Client: What is the starting design, and how does it sit on the target, a globin domain-containing protein from Sphingomonas?

Target sequence: MHARQIEQIRDTFVHVLFDPERAAGVFYGRLFDLAPETRPLFKSDMDEQGRVLIRSLATIITGLSRFDAMVPTLTDLAIRHDGYGVRRDHYAIVGTAIIDMLEVVCPDDFDDSVRAAWIEAYGLIADTMIAAAYPPSPNADAITG

Starting minibinder: SKYEFLLKQKSALPKVKNEKDRKTMEKLIDDLIEASENGDPEFNKKFFNFLKSPEFWKFLERT

Backbone model:
Amino acid sequence: MHARQIEQIRDTFVHVLFDPERAAGVFYGRLFDLAPETRPLFKSDMDEQGRVLIRSLATIITGLSRFDAMVPTLTDLAIRHDGYGVRRDHYAIVGTAIIDMLEVVCPDDFDDSVRAAWIEAYGLIADTMIAAAYPPSPNADAITG
Amino acid sequence: SKYEFLLKQKSALPKVKNEKDRKTMEKLIDDLIEASENGDPEFNKKFFNFLKSPEFWKFLERT
Repeated sequence: MHARQIEQIRDTFVHVLFDPERAAGVFYGRLFDLAPETRPLFKSDMDEQGRVLIRSLATIITGLSRFDAMVPTLTDLAIRHDGYGVRRDHYAIVGTAIIDMLEVVCPDDFDDSVRAAWIEAYGLIADTMIAAAYPPSPNADAITG
Repeated sequence: SKYEFLLKQKSALPKVKNEKDRKTMEKLIDDLIEASENGDPEFNKKFFNFLKSPEFWKFLERT
């Protein structure tokens, strides 16, 4: 990611940081509209889960300039989500819900360039988590590329 | 609230080890707290400009 894209992400994320309860509420509303089957995966207090979600996003966004250093954190997060029953296809739906939430909380700052920056950042995060939870091959002695 | 957000950031200042950087950030946060308390009509603009600044994101990395 370019430094300009990280700046765009941080400039729009401040609206989430300032009011995390509103942002989380919008996110869960969209997530459950897009994927009603995900609702049973959220068994604890939704207010607490919302705060955890926003704190996790803040940690990841703070570390975007050093993304290689974030890989262990994302790996651990992915393994925990696999244990909850989250599947590969849920990552795409979550990304859509995050971007839709951002459009609601930052309508004046969220143009096509900012949207593209967020799609790229989420793609890096999701690809890292998917690779950690769902490795492509269990056969370690067959190296074909 | 924005006021409570600023108080939370102020409570994290001891994690900034460089004394000059810590005092500079403390002044920026305190000026915003004072602007909030005094009803500064430009407070919202100043608040979001601070959150977008490179200084604030460096502060987040340290805390």

Consultant: All structures and outcomes here are computed predictions about the interface, not measurements. The 63-residue binder meets a mostly helical surface. Its third helix lays Phe47, Phe48, Leu51 and Lys52 across the target's Asp11, Val14, His15 and Phe18. From its fourth helix, Trp57 touches target Arg10, Leu17, Ile61 and Thr62, and Glu61 also meets Thr62. In its first helix, Lys2 and Phe5 rest against target Phe18 and Leu17 respectively, while Lys8 lies near target Arg55.

Client: The first trial changes the binder's serine 1 to histidine, leucine 51 to isoleucine and tryptophan 57 to aspartate. What happens?

Consultant: The combination is predicted to be deleterious, so the parent sequence, meaning the best design so far, stays. The variant has no reliable placement. Binder Ser1 only grazes target Phe18, but Leu51 covers target Val14 and Trp57 spans a largely nonpolar patch. A small, charged aspartate probably suits that patch poorly, though its effect is not isolated.

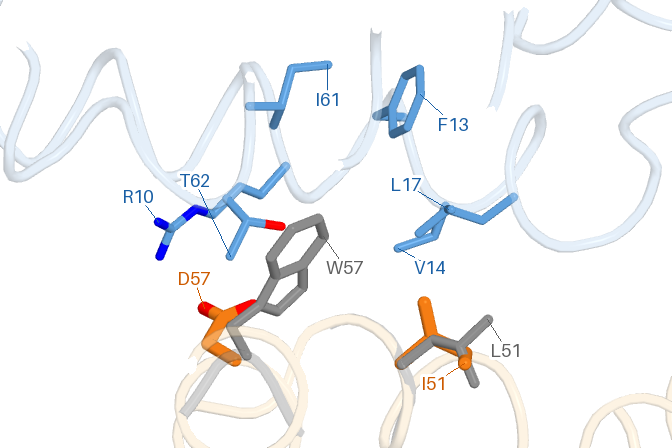
Tryptophan 57 to aspartate and leucine 51 to isoleucine, with old side chains gray, new ones orange and target residues, including Val14, Leu17 and Ile61, blue. Here and below, any dashes link polar atoms that lie close in one sampled model; the text follows the consensus of the predictions, so the two can differ.

Client: What about lysine 52 to isoleucine with tryptophan 57 to methionine?

Consultant: This pair is predicted to be damaging, and the binder's position becomes uncertain. Methionine lacks tryptophan's broad ring, and isoleucine removes a positive charge beside target Asp11. Either could be responsible.

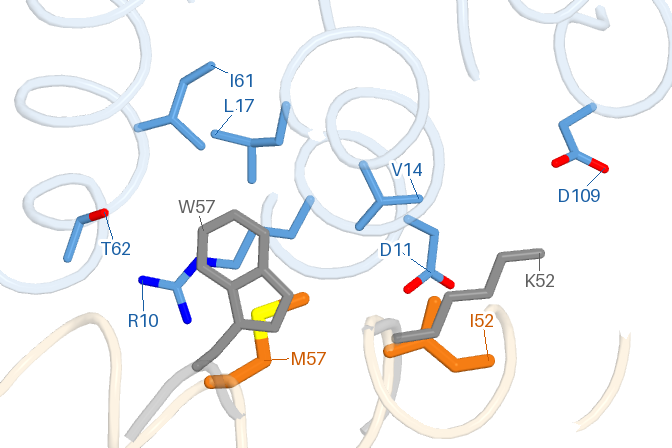
Tryptophan 57 to methionine and lysine 52 to isoleucine, with target Arg10, Asp11, Val14 and Leu17.

Client: And lysine 8 to glutamate, in the first helix?

Consultant: That substitution is predicted to be strongly beneficial, and it enters the parent sequence. Lysine holds a positive charge near target Arg55, whereas glutamate forms a salt bridge with it, presumably turning repulsion into attraction. Elsewhere, binder Lys2 gains a hydrogen bond to the backbone of target Phe18, and binder Asn44 and Phe48 settle against that same residue. Binder Lys52 loses touch with target Asp11.

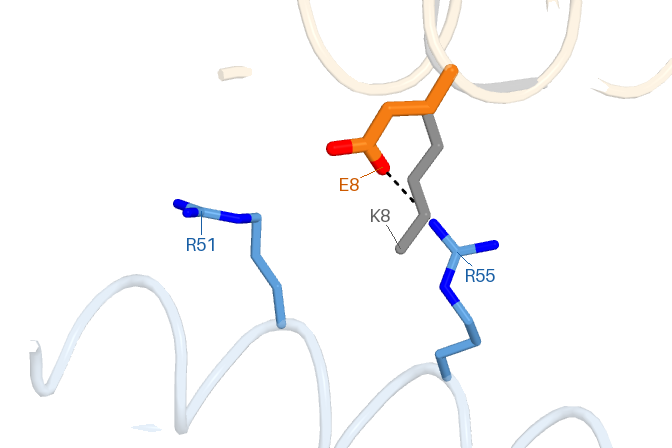
Lysine 8 to glutamate, with target Arg51 and Arg55.

Client: How does glutamate 34 to lysine fare, in the second helix?

Consultant: It is predicted to be neutral and is not kept. Neither side chain has a lasting contact with the target, which probably explains why this charge reversal matters so little.

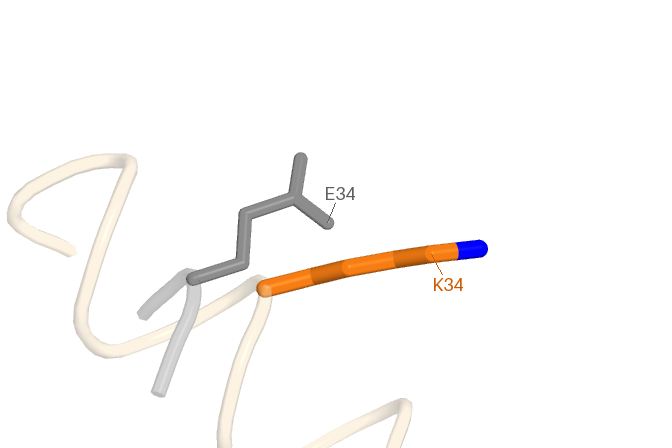
Glutamate 34 to lysine, with no target residue close enough to draw.

Client: What of asparagine 44 to tryptophan plus lysine 52 to tryptophan, both in the third helix?

Consultant: Together they are predicted to be severely damaging. In the parent sequence, Asn44 touches target Phe18 and Lys52 touches target Val14. With no dependable arrangement for the variant, crowding by the large rings is only a possibility.

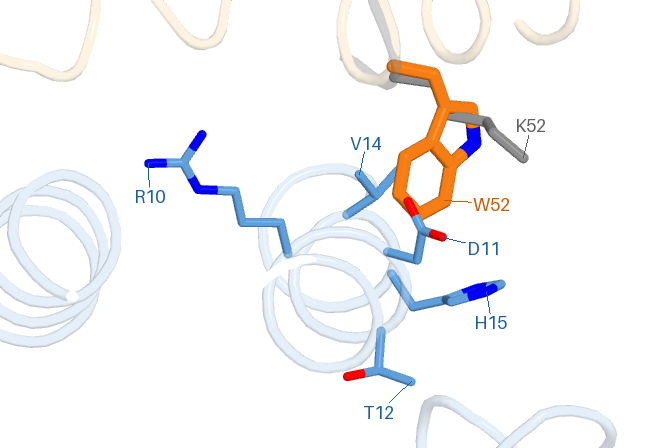
Lysine 52 to tryptophan, with target Asp11, Val14 and His15.

Client: And leucine 51 to glutamine?

Consultant: The prediction is strongly deleterious. In the current parent sequence, Leu51 nestles among target Val14, Leu17 and Phe18, while the variant cannot be placed with confidence. A polar amide would likely give up water there without finding hydrogen-bond partners.

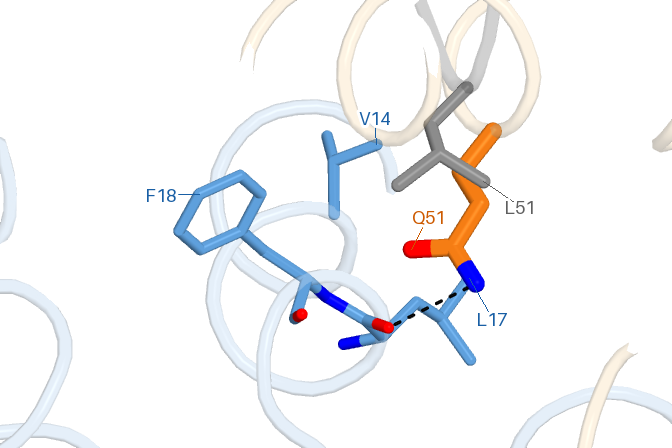
Leucine 51 to glutamine, with target Val14, Leu17 and Phe18.

Client: What does lysine 52 to alanine do?

Consultant: It is predicted to be highly damaging, leaving no clear binding position. Lysine offers a long hydrocarbon stem and a charged tip, and here it leans on target Val14. Alanine removes both reach and charge, so either may matter.

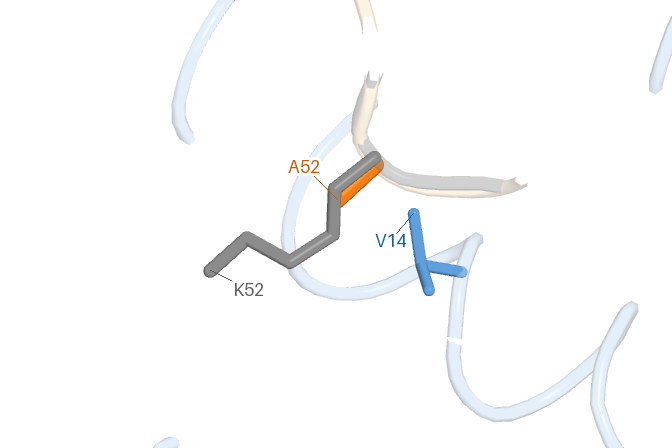
Lysine 52 to alanine, with target Val14.

Client: How about leucine 51 to lysine with glutamate 61 to arginine?

Consultant: This trial is predicted to be very deleterious, and the docking is uncertain. Lysine would bring a charge into the nonpolar patch around target Val14. Binder Glu61 now forms a salt bridge with target Arg10 in the parent sequence, so arginine could replace attraction with repulsion.

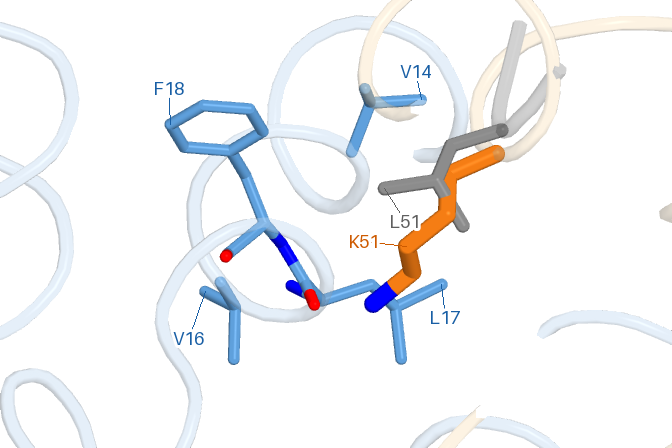
Leucine 51 to lysine, with target Val14, Leu17 and Phe18.

Client: And glutamine 9 to leucine, in the first helix?

Consultant: It is predicted to be tolerated, with no real gain, so the parent sequence stands. Although next to binder Glu8, neither residue steadily engages the target, and the added hydrophobic surface apparently has nothing to cover.

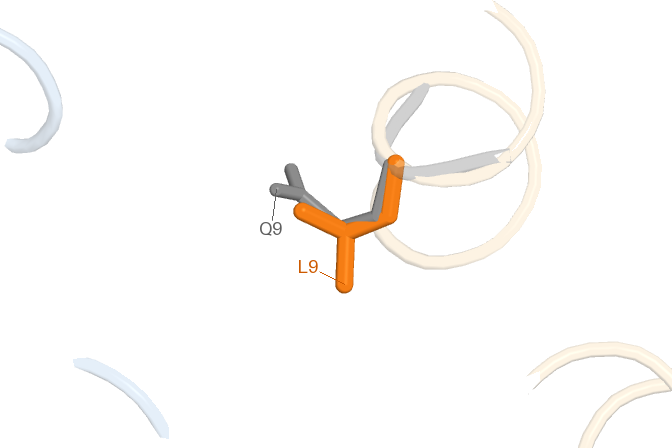
Glutamine 9 to leucine, with no target residue within drawing range.

Client: What follows from glutamate 8 to isoleucine and leucine 51 to isoleucine?

Consultant: A strongly damaging effect is predicted, without a trustworthy placement. Position 8 can no longer pair with target Arg55. At position 51, isoleucine branches closer to the backbone than leucine and may fit the target's nonpolar patch less well, but it is never tried alone.

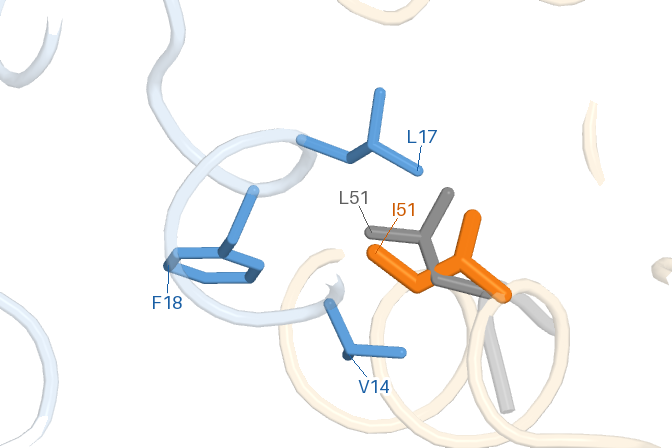
Leucine 51 to isoleucine, with target Val14, Leu17 and Phe18.

Client: What about aspartate 30 to asparagine, in the second helix, with leucine 60 to methionine, in the fourth?

Consultant: The pair is predicted to be advantageous, and both join the parent sequence. Position 30 has no stable target contact either way. Met60 rests on target Thr62 just as leucine does, while binder Glu61 gains a hydrogen bond to target Ser65. Flexible methionine may let the helix settle better, but neither substitution can take sole credit.

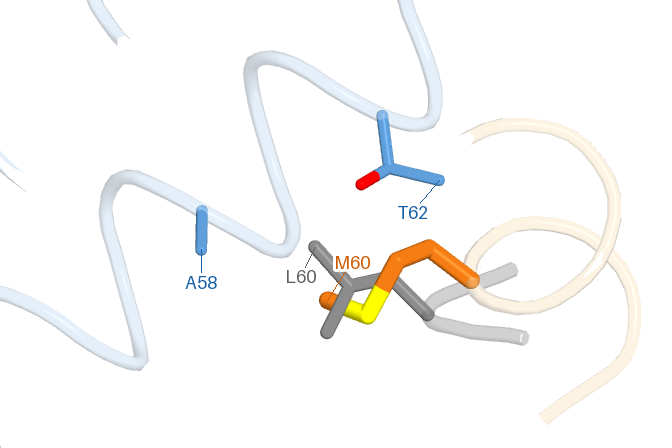
Leucine 60 to methionine, with target Ala58 and Thr62.

Client: And lysine 2 to isoleucine, tryptophan 57 to methionine and glutamate 61 to glutamine?

Consultant: These are predicted to be severely deleterious. No reliable complex emerges, and several contacts are at stake: binder Lys2's hydrogen bond to target Phe18, the broad packing of binder Trp57, and the salt bridge to target Arg10, which uncharged glutamine cannot make.

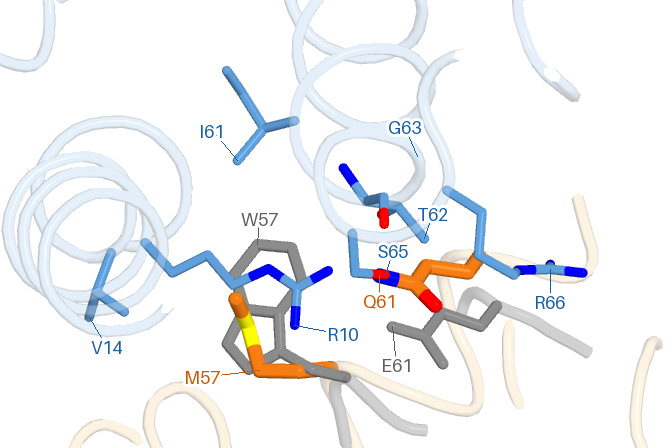
Tryptophan 57 to methionine and glutamate 61 to glutamine, with target Arg10, Ile61, Thr62 and Ser65.

Client: How do phenylalanine 48 to isoleucine, phenylalanine 56 to isoleucine and glutamate 61 to aspartate fare?

Consultant: The set is predicted to be very damaging, with the binding geometry unresolved. In the parent sequence, Phe48 covers target Val14, His15 and Phe18, and Phe56, in the fourth helix, meets target Leu17. The substitutions preserve hydrophobicity or charge, which suggests that shape and reach matter too.

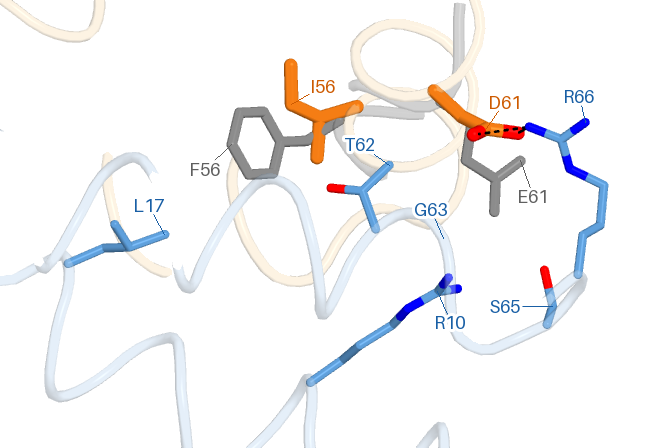
Glutamate 61 to aspartate and phenylalanine 56 to isoleucine, with target Arg10, Leu17, Thr62 and Ser65.

Client: What of phenylalanine 48 to tryptophan with methionine 60 to threonine?

Consultant: They are predicted to be strongly deleterious. Trp48 keeps phenylalanine's partners, but Thr60 leaves target Thr62 and only brushes Arg55. Binder Phe5, Lys52 and Trp57 gain contacts with target Phe18, Asp11 and Phe13 respectively, yet the binder loses its Glu8 salt bridge, Lys2 hydrogen bond and Asn44 packing. The added contacts apparently cannot repay those losses.

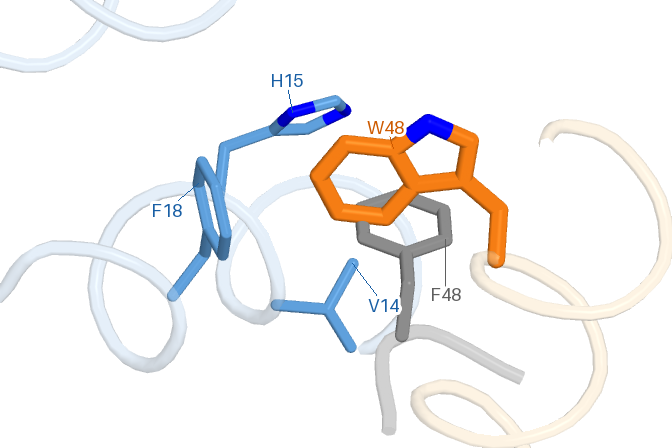
Phenylalanine 48 to tryptophan, with target Val14, His15 and Phe18.

Client: And lysine 52 to leucine?

Consultant: This substitution is predicted to be highly damaging. The binder sits differently, with position 52 moving from target Val14 to Thr59 and Thr62. Since alanine also fares badly, as do the combinations containing isoleucine or tryptophan here, lysine's charged tip may help set the orientation.

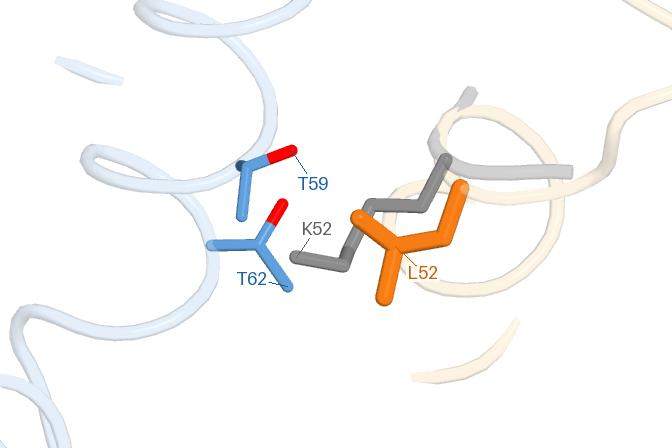
Lysine 52 to leucine, with target Thr59 and Thr62.

Client: What happens with lysine 2 to arginine and leucine 51 to methionine?

Consultant: The outcome is predicted to be very deleterious. Arg2 preserves both the packing and the backbone hydrogen bond with target Phe18. Met51 keeps target Val14 and Leu17 but loses Phe18. That may contribute, though so modest a contact change does not fully explain so large an effect.

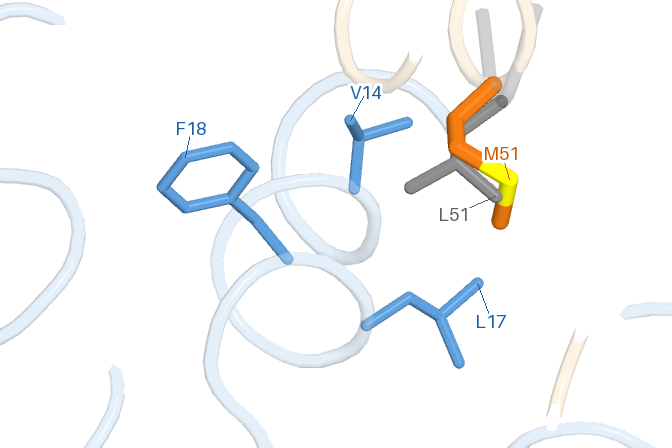
Leucine 51 to methionine, with target Val14, Leu17 and Phe18.

Client: How about serine 1 to lysine with glutamate 8 to leucine?

Consultant: This pair is predicted to be damaging. At the binder's loop-like tip, Lys1 packs against target Glu21 and forms a salt bridge, where serine hardly reaches. Leu8, however, loses the bridge to target Arg55. A bridge from a mobile chain end may be worth less than one from a helix.

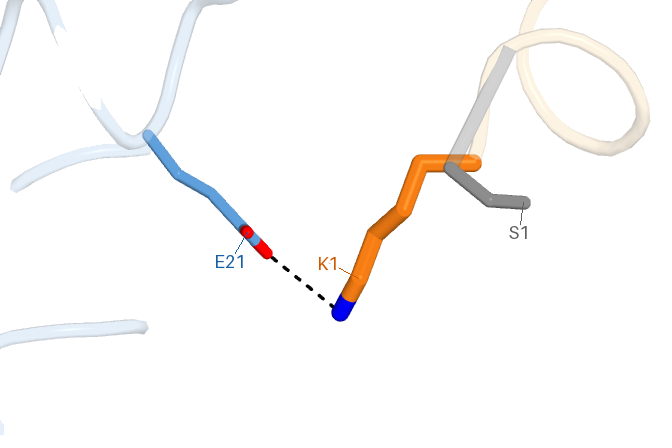
Serine 1 to lysine, with target Glu21.

Client: And phenylalanine 48 to alanine, methionine 60 to threonine and glutamate 61 to leucine?

Consultant: Together they are predicted to be severely deleterious, and no convincing placement remains. Alanine removes the ring covering target Val14, His15 and Phe18, threonine shortens the side chain facing target Thr62, and leucine cannot make the polar bonds to target Arg10 and Ser65. Any of these could contribute.

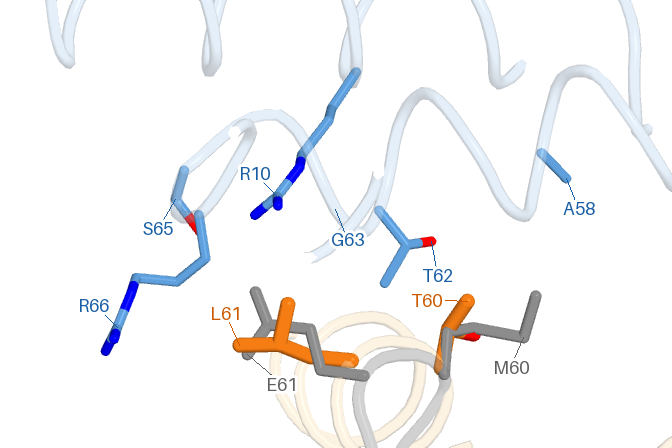
Glutamate 61 to leucine and methionine 60 to threonine, with target Arg10, Thr62 and Ser65.

Client: What about threonine 24 to isoleucine, in the second helix, with proline 54 to lysine and arginine 62 to glutamine, in the fourth?

Consultant: The combination is predicted to be beneficial, and all three pass into the parent sequence. None of these positions holds a steady target contact before or after, so contacts do not explain the gain. Replacing proline might stabilize the fourth helix, but that is conjecture.

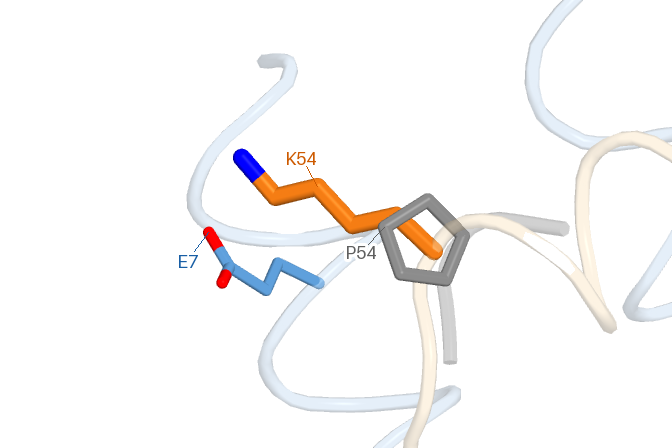
Proline 54 to lysine, with target Glu7.

Client: Which design is best overall?

Consultant: That latest one, which is predicted to be far better than the start. It carries lysine 8 to glutamate, threonine 24 to isoleucine, aspartate 30 to asparagine, proline 54 to lysine, leucine 60 to methionine and arginine 62 to glutamine.

Final sequence: SKYEFLLEQKSALPKVKNEKDRKIMEKLINDLIEASENGDPEFNKKFFNFLKSKEFWKFMEQT

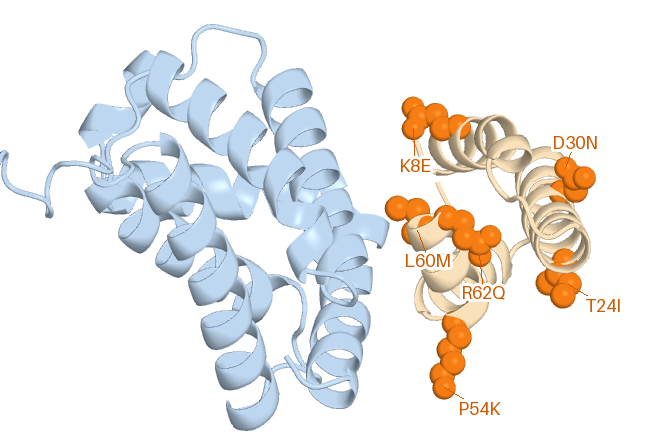
The whole final complex, with the target pale blue, the binder pale orange and side chains that differ from the start as orange spheres.

Client: So what does this target want from a binder?

Consultant: The predictions favor a closely fitted hydrophobic center over target Val14, Leu17 and Phe18, supplied by binder Leu51 and the aromatic Phe47, Phe48, Phe56 and Trp57. Around it, they favor glutamates facing the target's arginines: Glu8 opposite Arg55, the clearest single gain, and Glu61 opposite Arg10. The favored binder also keeps Lys2 and Asn44 at target Phe18, Lys52 at target Val14, and a long nonpolar side chain such as Met60 at target Thr62.

They argue against a positive or nonpolar residue at binder position 8, a polar one at 51, and a nonpolar one at 52. Replacing the aromatic residues at 48, 56 and 57 also looks risky, although that evidence comes only from combined substitutions. Positions away from the interface appear to be the safer places to vary.